Shaping an antibody Fv against an HTH hxlR-type domain-containing protein

The surface covered by this antibody Fv is a mostly helical face of an HTH hxlR-type domain-containing protein, bordered by loops and strands. Basic side chains dominate it, interspersed with nonpolar patches and a glutamate. All structures and outcomes described here were predicted by a model, and none was measured.

Target sequence: MTADQSFLADCRARLAFDLLANTWNAVVIWALRHGPERPGALRERIGGISPKVLTETLRRLEFNGLVDRRAHPGSPPRVDYALTDLGHSLLPAIEAFGTWAFEHGDEVMAAQERASGD

Starting Fv: VH: EVQLVQSGAEVKKPGESLKISCKGSGYDFTDYFIGWVRQMPGKGLEWMGDIDMEESYTTYSEKFKVQVTISADKSISTAYLQWSSLKASDTAMYYCARLIVWSRSEPINALDYWGQGTLVTVSS VL: DIVMTQTPLSLSVTPGQPASISCRSSQSVLRSNGDTYLHWYLQKPGQSPQLLIYKVSNRASGVPDRFSGSGSGTDFTLKISRVEAEDVGVYYCSQDSDSSVTFGQGTKVEIK

The two are predicted to dock like this:
Amino acid sequence: MTADQSFLADCRARLAFDLLANTWNAVVIWALRHGPERPGALRERIGGISPKVLTETLRRLEFNGLVDRRAHPGSPPRVDYALTDLGHSLLPAIEAFGTWAFEHGDEVMAAQERASGD
Amino acid sequence: EVQLVQSGAEVKKPGESLKISCKGSGYDFTDYFIGWVRQMPGKGLEWMGDIDMEESYTTYSEKFKVQVTISADKSISTAYLQWSSLKASDTAMYYCARLIVWSRSEPINALDYWGQGTLVTVSS
Amino acid sequence: DIVMTQTPLSLSVTPGQPASISCRSSQSVLRSNGDTYLHWYLQKPGQSPQLLIYKVSNRASGVPDRFSGSGSGTDFTLKISRVEAEDVGVYYCSQDSDSSVTFGQGTKVEIK
């Protein structure tokens, strides 16, 4: 590992963290792990996301090259979203973070409750 | 060119139903929401709710969610605002407007094009 | 609900003079993503509203550069550097949240 690949000094590392700082980016990428989905189906599977926030998230992911927006012929045209190869490459990182959250989330919440109660 | 054309003025009596329309043209409506805004005589603007034109999912203002129904027919690029039983207090101008969620590289979340308005008068 | 309060509610301006309109929110409208969905609309007499400024300071297409927006947190300002006859109307600020939109009560601008 060279000094130029230092995790702390790399603006590409900050880019990755900025992508994950959006609450819904990781959730939507994960929801697309098994193939293309229409926005309506995504909203139902994810739960708790408004139509506007889902649209914003999908457009942000498209802008960052993580999903493709696909318009299919028809009147009116049908739209779905699918992960790009780049989007798929992020799945292992999202899974690792989700595993940590599953294993330690209650510990974090307990700490928050102690702080709030004091 | 982007246009939102609303149905014509309505004169109604209390208790009658009403459905007014907003037809969009000049853009790919599947990328946008349509919002509804009320303006009571001599008053300011009030957001009533909006609808995702692709999926027909709606979001309502708490004030209006039991008073009106917002719907769409995407095959004709049209959104609707509907009352099952009008009251005199529903007398107002009603605008539809296009909600742009995202533009090219950034989120916007603004009402960038507005219809001409539909005047609804409810009186006995 | 986020309440948007505008001051003044009415403003009479000599042509060519500046005008300033304040918009205050009941709580911060800065999002965690760093964006602020604070917009300004103009409703000219007898017309539909039109988007003037979006996201605090960005002019919509076709809006003259004499209009500028600024502010952060809870305090926002719309300025017109030189008021012209066509600037008459009611100016509204708004905020867009994940699930709601609220407007200020409006500021009527007139020429005296």
């Amino acid at each position: 590992m060279t000094a130029d690949q230092s995790f702390l000094a790399d603006c590409r590392a900050r880019l990755a963290f900025d992508l994950l700082a959006n609450t819904w980016n990781a959730v939507v990428i994960w929801a697309l792990r098994h193939g293309p989905e229409r926005p309506g189906a995504l909203r139902e599977r994810i739960g708790g996301i408004s139509p506007k926030v889902l649209t914003e998230t999908l457009r942000r992911l498209e802008f960052n090259g993580l999903v493709d927006r696909r318009a299919h012929p028809g009147s009116p045209p049908r739209v779905d979203y699918a992960l790009t190869d780049l989007g798929h490459s992020l799945l292992p990182a999202i899974e690792a973070f989700g595993t940590w959250a599953f294993e330690h989330g209650d510990e974090v919440m307990a700490a928050q409750e102690r702080a709030s109660g004091d | 060119e982007v246009q939102l054309v609303q149905s014509g003025a309505e004169v109604k009596k209390p208790g009658e139903s009403l459905k007014i329309s907003c037809k969009g043209s000049g853009y790919d409506f599947t990328d946008y929401f349509i919002g509804w805004v009320r303006q009571m005589p001599g008053k300011g603007l009030e957001w009533m709710g909006d609808i995702d034109m692709e999926e027909s999912y709606t979001t309502y203002s708490e004030k209006f969610k039991v008073q009106v129904t917002i719907s769409a027919d995407k095959s004709i690029s049209t959104a609707y605002l509907q009352w099952s039983s009008l009251k005199a207090s529903d007398t107002a101008m009603y605008y539809c407007a296009r909600l742009i969620v995202w533009s090219r590289s950034e989120p916007i979340n603004a009402l960038d094009y507005w219809g001409q308005g539909t005047l609804v008068t409810v009186s006995s | 609900d986020i309440v948007m309060t505008q001051t003044p509610l009415s403003l009479s301006v000599t042509p060519g003079q500046p005008a300033s309109i304040s918009c205050r929110s009941s709580q911060s409208v800065l999002r965690s993503n760093g964006d602020t969905y604070l917009h300004w609309y103009l409703q000219k007499p007898g017309q539909s509203p039109q988007l003037l400024i979006y996201k605090v300071s960005n002019r919509a297409s076709g809006v003259p550069d004499r209009f500028s927006g600024s502010g952060s947190g809870t305090d926002f300002t719309l300025k017109i550097s030189r008021v012209e006859a066509e600037d008459v109307g009611v100016y509204y600020c708004s905020q867009d949240s994940d699930s709601s939109v609220t407007f200020g009560q409006g500021t009527k601008v007139e020429i005296k």

Binder residues are marked HC (heavy chain) or LC (light chain), and unmarked residues belong to the target. Numbering is sequential along each chain. Each variant was compared with its parent, the best design so far.

1. The predicted verdict on HC E55Q + HC P107R was greatly reduced binding. In the parent, HC E55 formed a salt bridge with R38 and a hydrogen bond to the G40 backbone, while HC P107 rested against E56. The variant could not be placed reliably on the target. Losing an acid and swapping a rigid proline for arginine may both suit a basic surface poorly, but their effects were not separated.

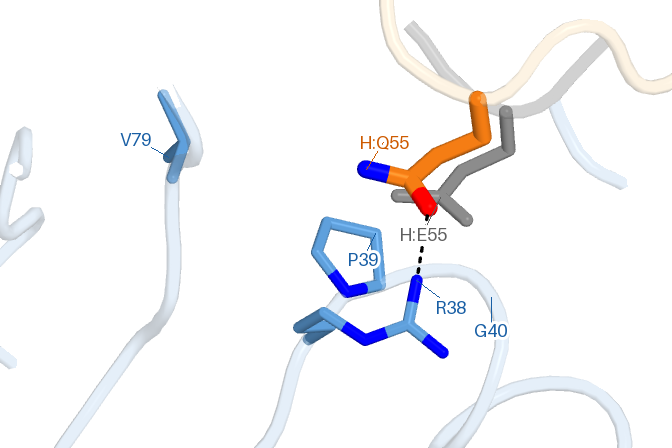
HC E55Q near R38, P39 and G40, with the old side chain gray, the new one orange and target residues blue. Only one of the repeated predictions is pictured each time, with dashes for its possible hydrogen bonds; some don't hold up in repeat predictions, and the text doesn't count them.

2. HC D52E + HC E54L + HC I108Q + HC N109D made the modelled binder less sticky toward the target. HC L54 exchanged a salt bridge with R38 for packing against V79, while HC E52 and HC Q108 only grazed the surface. In CDR-H3, HC D109 replaced a hydrogen bond to E56 with a nearby negative charge. That repulsion plausibly outweighed new salt bridges elsewhere, to K52 and R60.

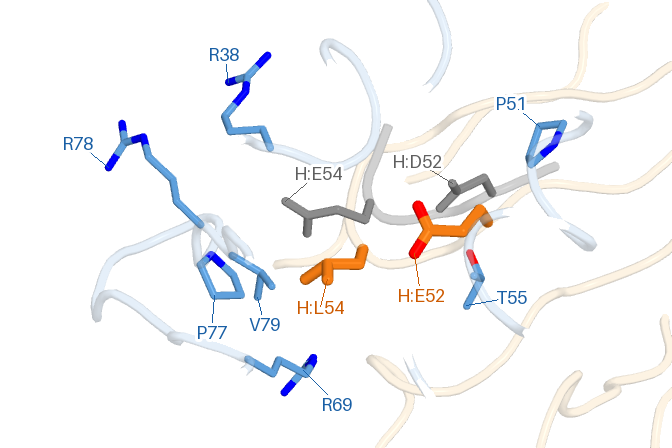
HC E54L and HC D52E with R38, P51, T55 and V79.

3. For HC V101L + HC W102Q + LC D96Q + LC D98I, the bottom line was much poorer predicted binding. HC V101 had packed against T55 and E56, and HC W102 had spanned E56, R59, R60 and F63. In CDR-L3, LC D96 had paired with K52, and LC D98 had contacted S50 and V53. No dependable complex emerged, perhaps because a broad aromatic contact and a salt bridge were removed together.

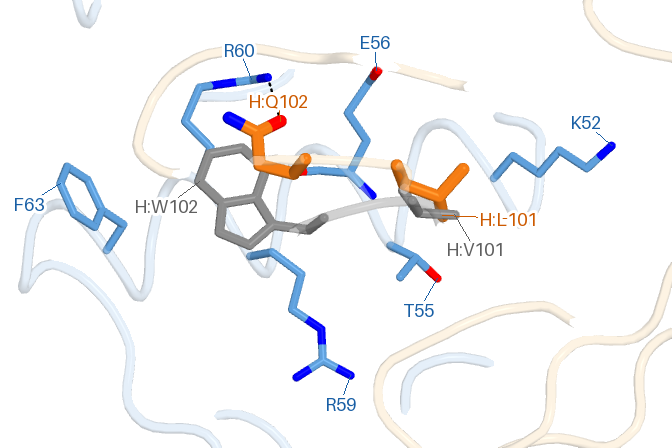
HC W102Q and HC V101L with T55, E56, R59, R60 and F63.

4. HC F33R + LC Y37A + LC S97N + LC D98S was a large loss for computed binding. The parent laid HC F33 against P51 and K52, hydrogen-bonded LC Y37 to E56, and bonded K52 and S50 through the CDR-L3 backbone. The variant's placement was uncertain, although an arginine beside K52 and the missing tyrosine are both reasonable suspects.

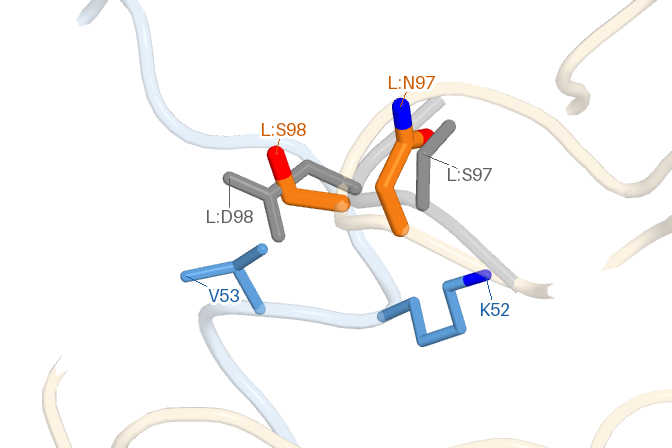
LC D98S and LC S97N, overlaid on the parent's pose, with K52 and V53.

5. Predicted binding by the HC E54D + LC N58E variant resembled that of the parent, which was retained. The shorter HC D54 in CDR-H2 lost the salt bridge to R38, suggesting that this pairing contributed little. LC position 58 made no steady contact in either form.

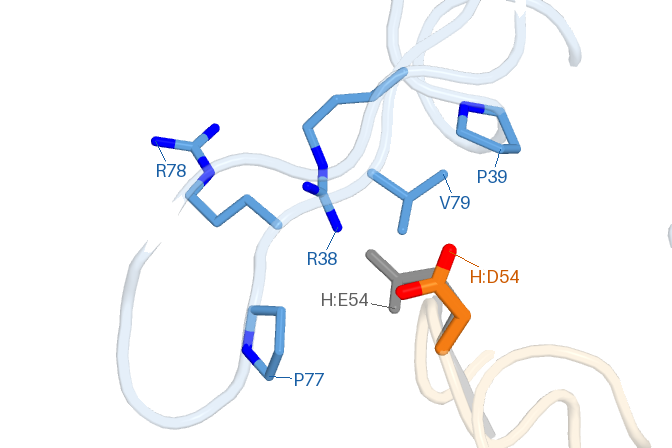
HC E54D with R38, P39 and V79.

6. HC V101T + LC Y37F was unfavorable for modelled binding. Threonine put a hydroxyl where valine had packed against T55 and E56, and it only brushed T55. Phenylalanine removed the CDR-L1 hydroxyl that had bonded to E56. Either loss could account for the decline.

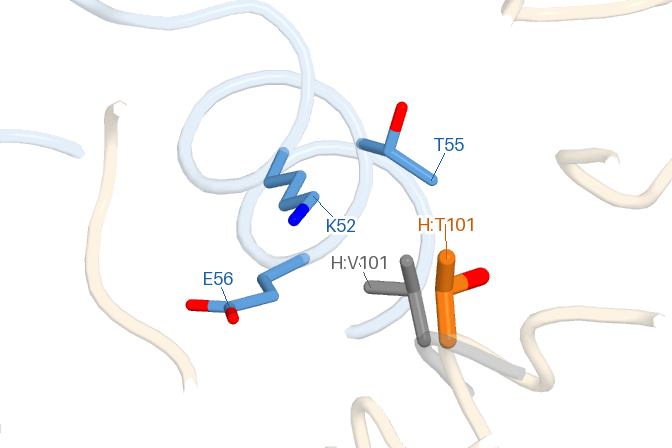
HC V101T with K52, T55 and E56.

7. The verdict on HC F33Y + LC S97Y was sharply reduced binding in the model. HC F33 had lain against P51 and K52, and the LC S97 backbone had bonded to K52. Both substitutions added bulk around that lysine, so crowding is possible, but there was no reliable bound structure to confirm it.

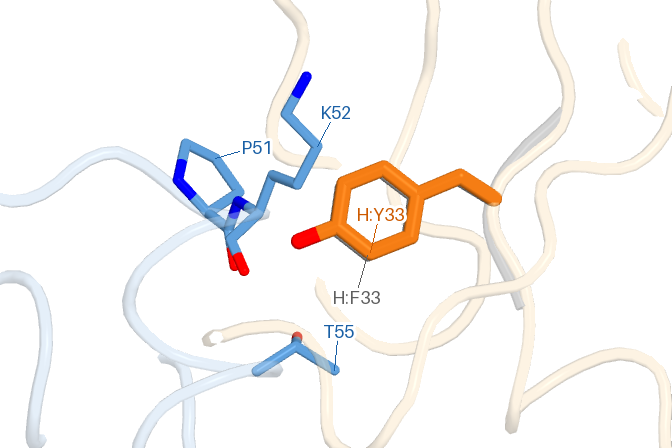
HC F33Y, overlaid on the parent's pose, with P51, K52 and T55.

8. HC F29I + HC D52N + HC E55Q + HC W102F left predicted stickiness about the same, and the parent stayed. HC positions 29 and 52 made little or no contact before or after. HC Q55 kept P39 but lost R38 and G40, while HC F102 retained all of tryptophan's partners except F63. Hydrogen bonds to E56 also disappeared. A smaller aromatic ring apparently sufficed, and the tolerance of HC E55Q here casts suspicion on HC P107R in variant 1.

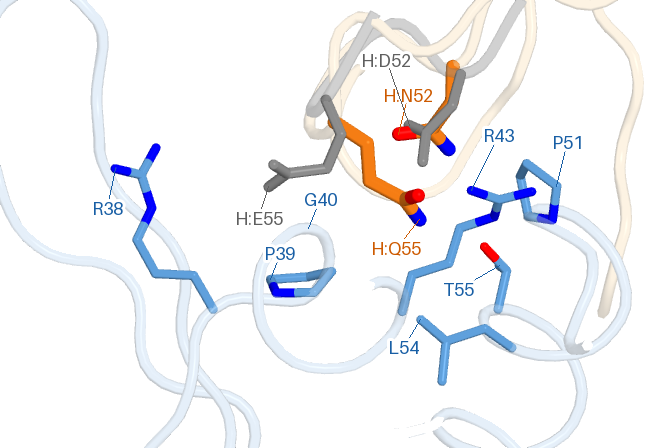
HC E55Q and HC D52N with R38, P39, G40, P51 and T55.

9. HC W102Q + HC N109R + LC D96T + LC D98W came down to far poorer computed binding. The substitutions removed the aromatic ring over R59 and R60, the asparagine bonded to E56 and the acid paired with K52, and put a bulky residue at the position facing V53. With no trustworthy complex, the damage could not be assigned to any one of them.

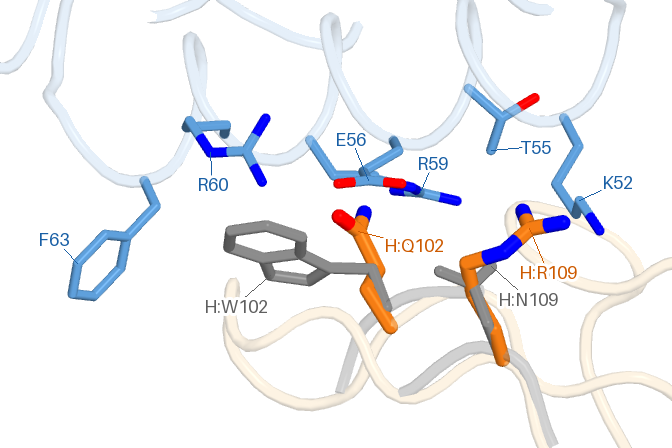
HC W102Q and HC N109R, overlaid on the parent's pose, with E56, R59, R60 and F63.

10. HC L99K + LC Y37T was a heavy loss for predicted binding. HC L99 had packed against K52, and LC Y37 had bonded to E56. The model found no convincing arrangement for the variant. Lysine may have repelled K52, and threonine was probably too short to reach E56.

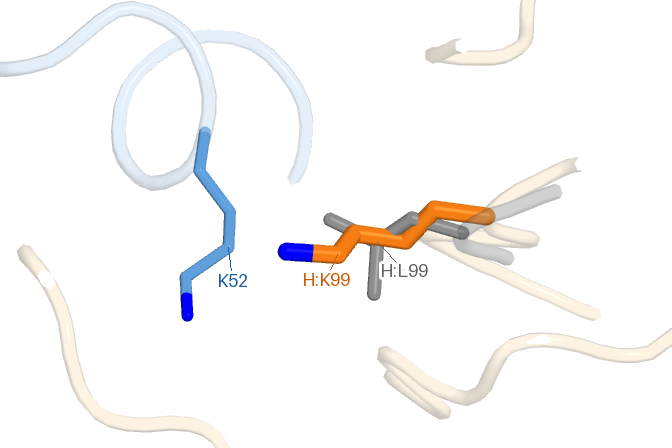
HC L99K with K52.

11. Modelled binding by the HC D31E + HC D52E variant surpassed that of the parent, and both substitutions were carried forward. Longer by one methylene, HC E31 in CDR-H1 kept the salt bridges to R59 and R69 and now also packed against both arginines. HC E52 scarcely met the target, but nearby HC E54 gained packing and a backbone hydrogen bond at V79. Better reach, an adjusted CDR-H2 or both may have helped.

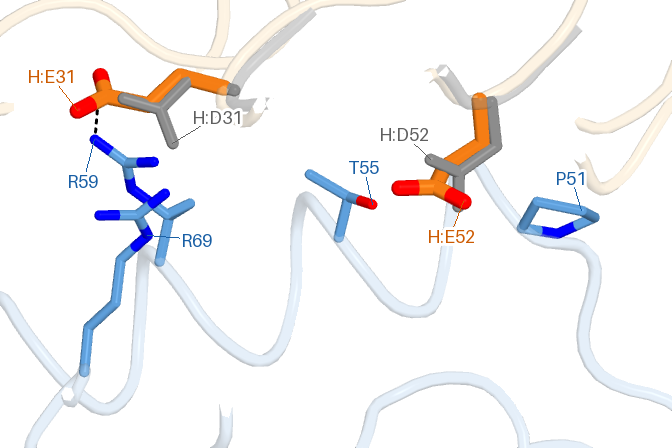
HC D31E and HC D52E with P51, T55, R59 and R69.

12. HC E54L + HC Y57S was favorable for predicted binding and gave the next parent. Leucine surrendered the polar bonds to R38 and V79 but kept the packing against V79, a natural partner for a nonpolar side chain. HC S57 kept P51 and lost G40. Elsewhere, R69 traded HC E31 for the HC T30 backbone, and HC K74 no longer sat close to the like-charged R38. That relief may have helped, but the contacts do not fully explain the gain.

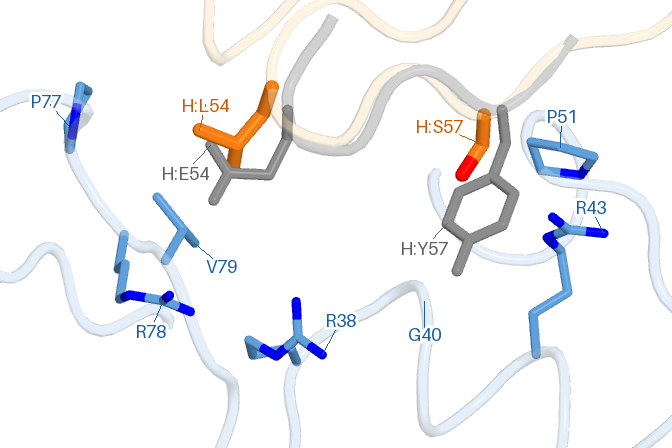
HC E54L and HC Y57S with R38, G40, P51 and V79.

13. The computed verdict on LC L30V + LC V101T was essentially unchanged binding, so neither was adopted at this step. LC position 30 had no steady contact, and LC position 101 lost only a glancing one with K52, consistent with peripheral roles.

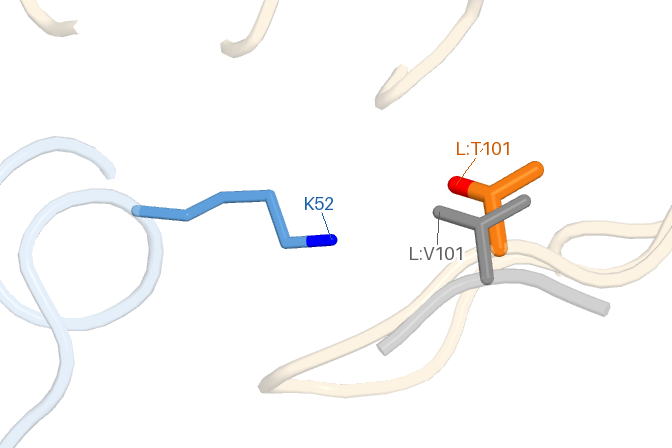
LC V101T with K52.

14. HC S57K + LC D96N rendered the binder less sticky in the model. HC K57 still packed against P51 but brought a positive charge close to R43. LC N96 lost its hold on K52, as did HC N109 and LC S97, although HC D50 gained a salt bridge there. Both substitutions probably worsened the charge match.

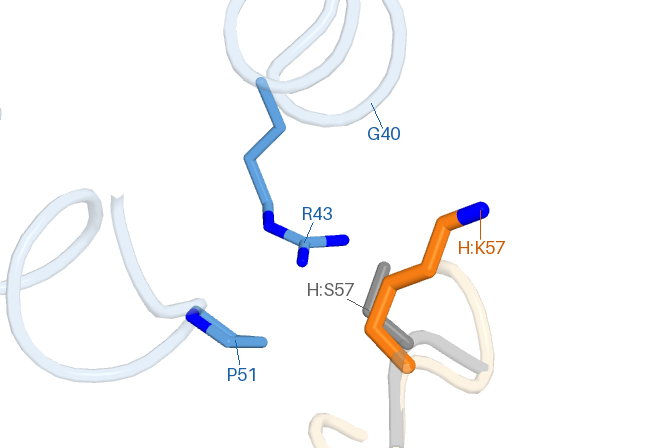
HC S57K with G40, R43 and P51.

15. The bottom line on HC E31Y + HC N109Y + LC L30V + LC V101T was improved predicted binding, and all four were kept. Whereas HC E31 had packed only against R59, tyrosine lay against R59 and R69 and hydrogen-bonded to R69. HC Y109 preserved asparagine's contacts with K52 and E56, adding packing against E56 and a hydrogen bond to the K52 backbone. HC D50 paired with K52, while light-chain hydrogen bonds to E56 were lost. Because the LC pair was neutral in variant 13, the tyrosines probably supplied the gain, in unknown shares.

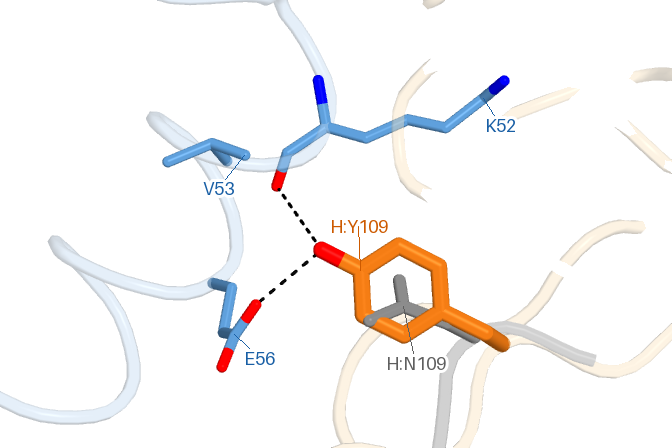
HC N109Y with K52, V53 and E56.

Variant 15 was the best design overall, with a confidently modelled interface and far better predicted binding than the starting Fv. Its net substitutions were HC D31Y + HC D52E + HC E54L + HC Y57S + HC N109Y + LC L30V + LC V101T.

Final Fv: VH: EVQLVQSGAEVKKPGESLKISCKGSGYDFTYYFIGWVRQMPGKGLEWMGDIEMLESSTTYSEKFKVQVTISADKSISTAYLQWSSLKASDTAMYYCARLIVWSRSEPIYALDYWGQGTLVTVSS VL: DIVMTQTPLSLSVTPGQPASISCRSSQSVVRSNGDTYLHWYLQKPGQSPQLLIYKVSNRASGVPDRFSGSGSGTDFTLKISRVEAEDVGVYYCSQDSDSSTTFGQGTKVEIK

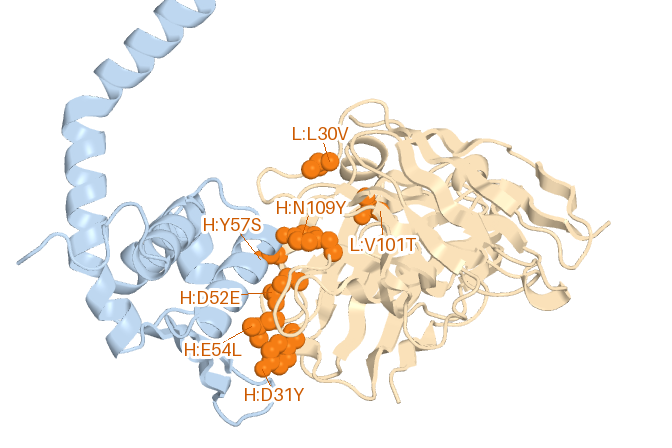
The final complex, with the target pale blue, the binder pale orange and side chains that differ from the start as orange spheres.

The predictions favor a binder that covers the helix from P51 to F63 with aromatic and nonpolar side chains: phenylalanine at HC 33, leucine at HC 99, valine at HC 101, an aromatic ring at HC 102 and proline at HC 107. Tyrosines at HC 31 and HC 109 combine packing with hydrogen bonds to R69, K52 and E56. K52 appears to want an acidic partner, supplied first by LC D96 and finally by HC D50. At the edge, leucine at HC 54 suits V79 and serine suffices at HC 57.

The predictions disfavor new positive charges at HC 33, 57, 99, 107 and 109, an acid facing E56, glutamine at HC 102 and extra bulk at HC 33 or LC 97. These changes were all tested in combinations, so the overall pattern is firmer than any single assignment.